A binder for this site on the muconolactone isomerase domain-containing protein of Actinomycetes has to cover aliphatic, aromatic and methionine side chains from helices and strands, while accommodating the polar and charged groups around them. The structures and binding effects described here are all computer predictions, not measurements.

Target sequence: MPTFMVIATFDPETDLPQMKSVIAEEVAQVKVLQGEGRLTSLHISSARGTVFLGILAEDAAEAQATVQTLPMAKWWAIDVYPTDQPPA

Starting minibinder, 70 residues: MEKDIEDLLKILKGLIKNGDHTVALLVYGLFRVVAEHLIGDDSVSKEDKAALRRVLAEMKRLVKEHIGNQ

A model of the two together, with the target as the first chain:
Amino acid sequence: MPTFMVIATFDPETDLPQMKSVIAEEVAQVKVLQGEGRLTSLHISSARGTVFLGILAEDAAEAQATVQTLPMAKWWAIDVYPTDQPPA
Amino acid sequence: MEKDIEDLLKILKGLIKNGDHTVALLVYGLFRVVAEHLIGDDSVSKEDKAALRRVLAEMKRLVKEHIGNQ
């Protein structure tokens, strides 16, 4: 199953009260995706307002849909990159 | 604005205490982007900007201390 690199940037106009209301769901969903092995890595460049997510998925559409299950993703601009994996 | 900002700081502290470091970093990163935007907005009151700066500095300190320099 291929790995996609999903690059997400934070919206500076995010509604803070609404974001506050979804944090518990975000914690739960991150744990689900990590436990299923679908979220393989997460790196945050706070200086650049950017999140890098490693996603295991069948194709790019599935990778995007996987990230969009995270409640905070409604405030992200998402770009999906297929990656070439060296042989295991 | 100040109440929501203070609430987010409390939430971040709770996430760190519970070991939910991934979401703590997401909250910090999002807050930093929003706070820097609002601090640069001339329509935002001086009082709200001061609250944003104070909380942003405290969040940065907590992340560095408990999760590591990002």

The binder's second helix supplies most of the starting interface, with Leu26 and Leu30 reaching target residues that include Phe10, Met72 and Trp76. Its first helix lies along the target from Leu16 to Ile23. Each design mutates the incumbent, meaning the best binder so far.

It is through Val33→Thr that the binder is first modified, and its predicted affinity rises. On the second helix, threonine meets target Phe10 and Pro12 just as valine does. It keeps the branched shape and swaps a methyl for a hydroxyl, but no new hydrogen bond appears, so the contacts leave the gain unexplained. Thr33 is carried forward.

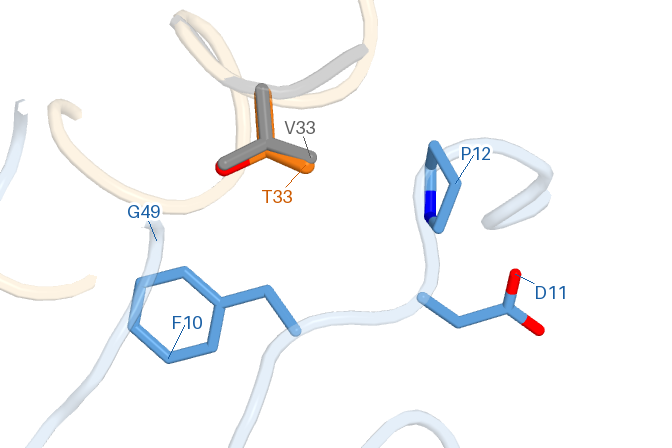
Val33→Thr, with the old side chain in gray, the new one in orange, and target Phe10, Asp11, Pro12 and Gly49 in blue. Dashes in these pictures mark polar contacts in a single prediction; the text follows the consensus of the predictions, so the two can differ.

Seemingly, the Glu47→Lys variant's computed affinity is about the same as the incumbent's. Neither side chain at this third-helix position keeps in contact with the target, which probably explains why reversing the charge matters so little. Glu47 stays.

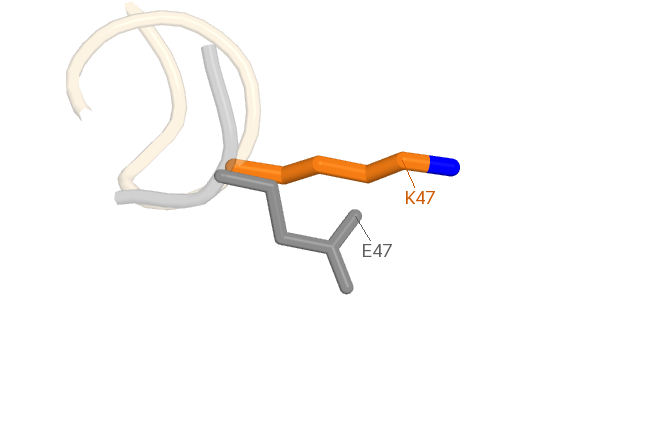
Glu47→Lys, with no target residue near enough to draw.

Gly29→Ala is predicted to make a looser binder than the incumbent. This second-helix glycine only grazes target Phe10 and Ser46. Alanine rests against Ser46, while binder Leu30 loses contact with target Met72. The added methyl may shift how this part of the helix sits, and the mutation is dropped.

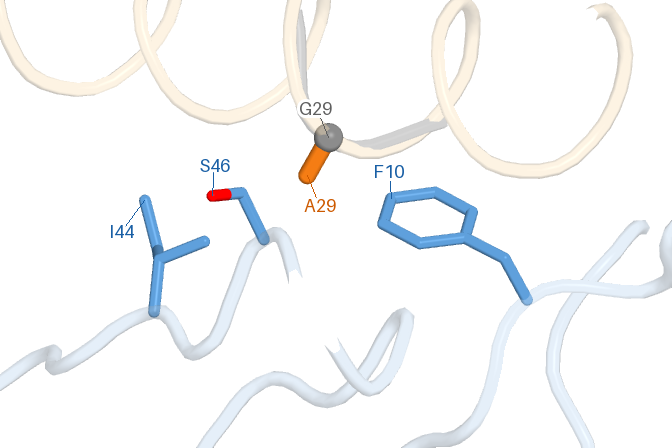
Gly29→Ala beside target Phe10, Ile44 and Ser46.

With Gly29→Ala and Arg32→Lys together, modelled affinity decreases. Alanine presses against target Phe10 and Ser46. One turn along, lysine keeps arginine's contact with target Ser46 but not with Ala47, and binder Leu30 again parts from target Met72. Since alanine is unfavorable alone, lysine need not be responsible. Neither is kept.

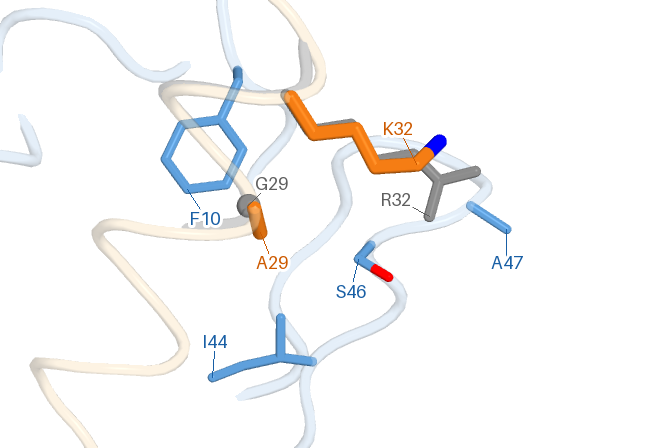
Arg32→Lys and Gly29→Ala with target Phe10, Ile44, Ser46 and Ala47.

Versus the incumbent, Thr33→Phe is expected to bind worse. The ring retains target Phe10 and Pro12 and also reaches Asp11, Arg48 and Gly49. Binder Leu26 gains target Leu42, but binder Val34 loses target Thr14. The ring may be too bulky to fit beside this target loop without disturbing its neighbors, so Thr33 remains.

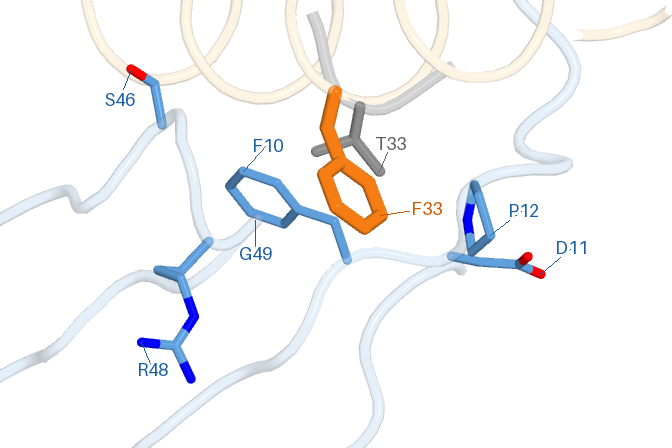
Thr33→Phe among target Phe10, Asp11, Pro12, Ser46, Arg48 and Gly49.

The binder is next modified through Asp7→Trp, and its predicted affinity holds steady. On the first helix, tryptophan still lies against target Lys20 but cannot form aspartate's salt bridge. Binder Leu30 gains target Trp75, while binder Val27 loses target Ile23. These changes may offset one another, or the bridge may contribute little. Asp7 is retained.

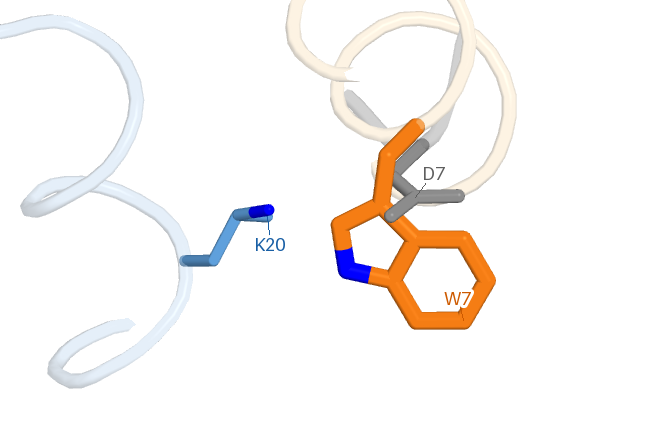
Asp7→Trp next to target Lys20.

The Tyr28→Leu variant's computed affinity seems to match the incumbent's. Tyrosine on the second helix touches target Ser46, whereas the shorter leucine finds no lasting partner. Binder Leu26 gains target Leu42, and binder Leu30 loses target Met72, so that loss alone does not reliably signal a poorer design. The incumbent stands.

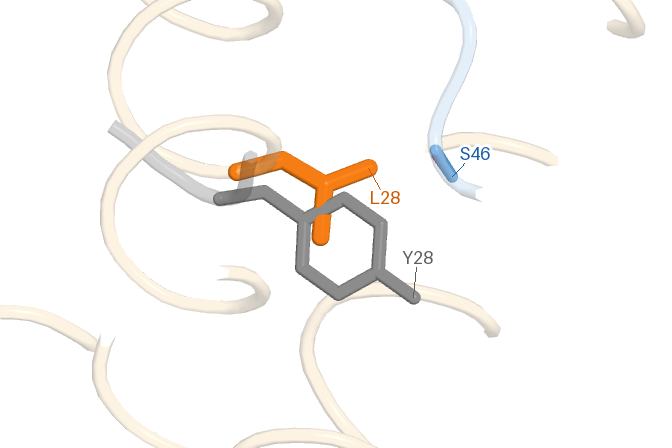
Tyr28→Leu near target Ser46.

Val34→Ile likely leaves the binder neither tighter nor looser in the prediction. The larger second-helix residue keeps target Thr14 and Leu16 but gives up Pro12. Binder Leu8 also loses target Leu16, and binder Leu26 and Leu30 both lose target Met72. The contacts do not explain why these losses are tolerated. Val34 stays.

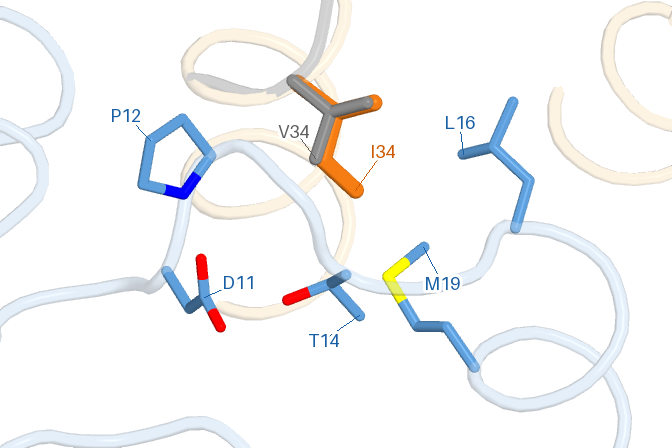
Val34→Ile with target Asp11, Pro12, Thr14, Leu16 and Met19.

For the design combining Asp20→Glu and Leu52→Ala, predicted affinity increases. In the loop before the second helix, glutamate preserves aspartate's contact with target Val27 and its salt bridge to target Lys31. Binder position 52, on the third helix, has no persistent target contact before or after. A longer acid might reach the lysine more comfortably, but neither mutation can be credited separately. Both enter the incumbent.

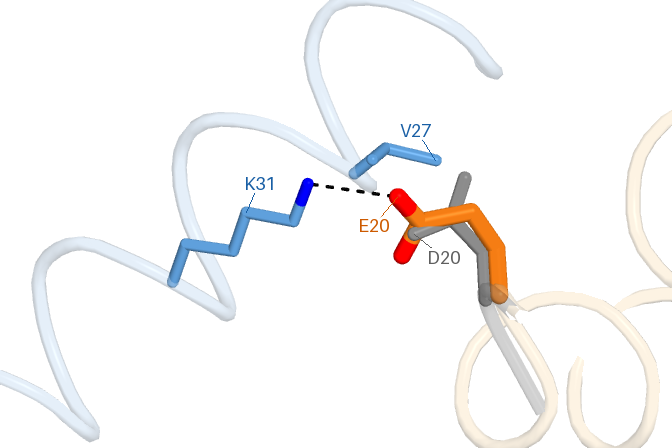
Asp20→Glu with target Val27 and Lys31.

Against this incumbent, Gly29→Ala paired with Lys60→Glu is computed to bind worse. Alanine again settles on target Ser46, while neither residue at third-helix position 60 engages the target. Binder Leu26, Leu30 and Phe31 lose target Trp76, Met72 and Leu16, respectively. This resembles the earlier disturbance from alanine, although the charge reversal could contribute. Both mutations are discarded.

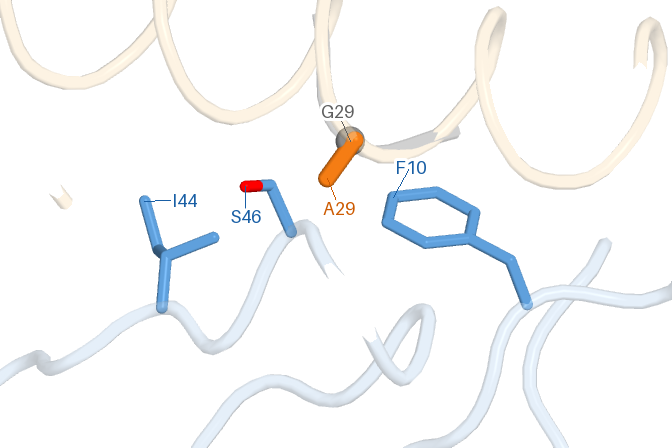
Gly29→Ala facing target Phe10, Ile44 and Ser46.

It is through Leu30→Gln that the second helix is modified next, and modelled affinity rises. Glutamine keeps leucine's contacts with target Phe10, Thr14, Met19 and Met72, and adds hydrogen bonds to target Thr14, Trp76 and the backbone of Trp75. Burying an amide is usually costly unless it finds partners, and this largely nonpolar pocket appears to supply them. Gln30 is carried forward.

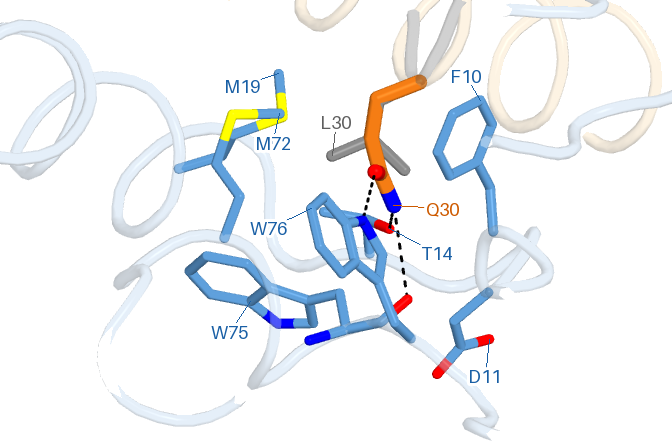
Leu30→Gln among target Phe10, Asp11, Thr14, Met19, Met72, Trp75 and Trp76.

Seemingly, a design with Ile5→Leu and Leu26→Met has about the same predicted affinity as the incumbent. Either residue at first-helix position 5 merely brushes target Leu16. On the second helix, methionine keeps target Met72 and gains target Glu26, but lacks leucine's contacts with target Ile44, Val51 and Trp76. Why this costs so little is unclear. Neither mutation is adopted.

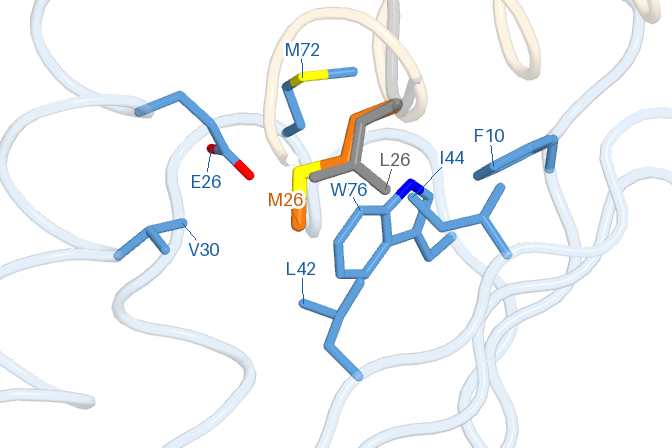
Leu26→Met with target Phe10, Glu26, Val30, Leu42, Ile44, Met72 and Trp76.

Leu8→Glu together with Val34→Ile is expected to make a looser binder. Leucine on the first helix touches target Leu16, Met19 and Lys20, but glutamate keeps only Leu16. Binder Asp4 loses target Pro17 and its salt bridge to Lys20, and binder Asp7 no longer rests against that lysine. Binder Ile34 keeps target Pro12 and Leu16 but loses Thr14.

A new hydrogen bond from binder Gln30 to the backbone of target Asp11 does not compensate, nor does a contact between binder Phe31 and target Met19. Because Val34→Ile alone is neutral in an earlier incumbent, the likelier cause is the charge placed on a nonpolar patch. The pair is dropped.

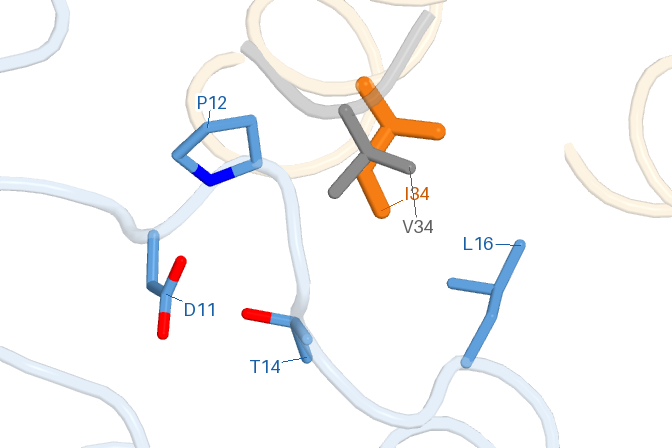
Val34→Ile beside target Asp11, Pro12, Thr14 and Leu16.

When Gly29→Ala is made in the incumbent carrying Gln30, computed affinity is maintained. Alanine makes fuller contact than glycine with target Phe10 and Ser46. Binder Gln30 stops leaning on target Thr14 and loses its hydrogen bond to the Trp75 backbone, yet keeps Met72. The methyl's cost apparently depends on the surrounding sequence. With nothing gained, Gly29 stays.

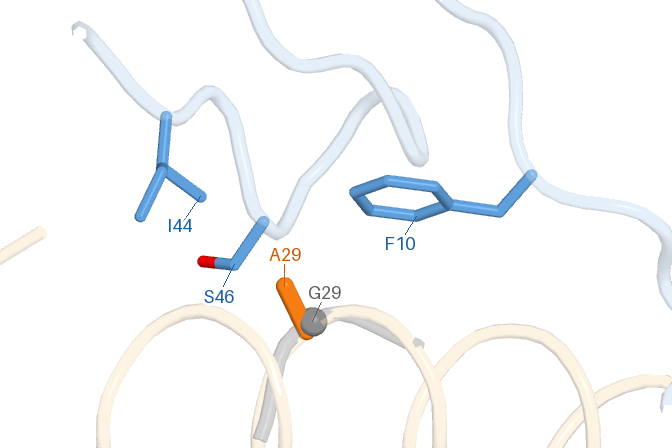
Gly29→Ala shown with target Phe10, Ile44 and Ser46.

Versus the incumbent, Thr33→Ile is predicted to bind about equally well. Isoleucine keeps target Phe10 and Pro12 and adds Gly49. The hydroxyl therefore seems dispensable, and a modest increase in size is tolerated, though valine's poorer showing remains unexplained. Thr33 is retained.

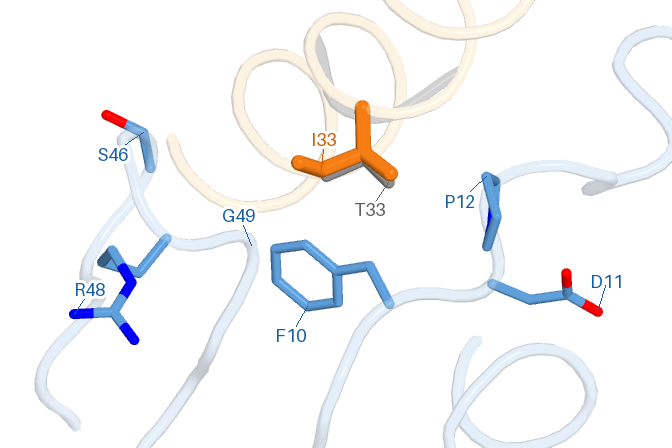
Thr33→Ile among target Phe10, Asp11, Pro12, Ser46, Arg48 and Gly49.

The binder is modified through Thr22→Leu, and its expected affinity holds steady. Near the start of the second helix, either side chain lies against target Leu42, and the extra nonpolar bulk finds no further partner. The incumbent is unchanged.

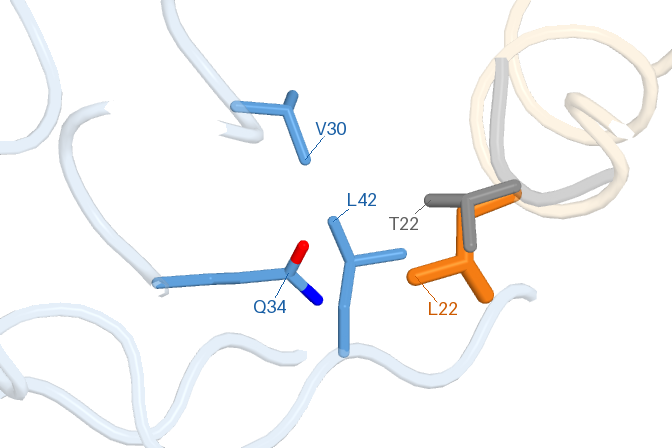
Thr22→Leu near target Val30, Gln34 and Leu42.

The best design overall carries Asp20→Glu, Leu30→Gln, Val33→Thr and Leu52→Ala. It is predicted to bind far better than the starting design, and its interface is modelled with confidence.

Final sequence: MEKDIEDLLKILKGLIKNGEHTVALLVYGQFRTVAEHLIGDDSVSKEDKAAARRVLAEMKRLVKEHIGNQ

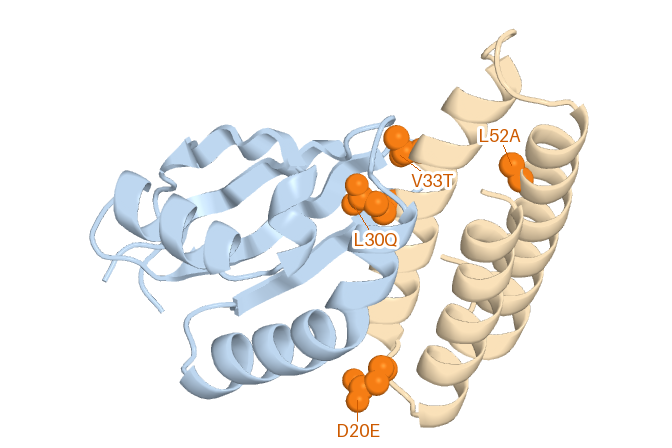
The whole final complex, with the target in pale blue, the binder in pale orange and the side chains that differ from the start as orange spheres.

The predictions favor a largely nonpolar second helix with glutamine at binder position 30, where it keeps leucine's contacts while hydrogen bonding to target Thr14, Trp76 and the Trp75 backbone. Binder position 33 suits threonine or isoleucine against target Phe10 and Pro12. Medium-sized nonpolar residues serve at binder position 26, beside target Met72, and position 34, beside target Leu16. On the first helix, binder Leu8, Ile11 and Leu15 cover the target from Leu16 to Ile23.

Around this core, binder Asp4 and Asp7 pair with target Lys20, although the Asp7 bridge appears replaceable. Binder Glu20 pairs with target Lys31, with a benefit seen only alongside binder Ala52. The mutations tried at binder positions 22, 28 and 47 make little difference. The predictions argue against a bulky ring at binder position 33 and probably against an acid at position 8. Glycine is the safer choice at position 29, where alanine is unfavorable beside binder Leu30 and only neutral beside Gln30.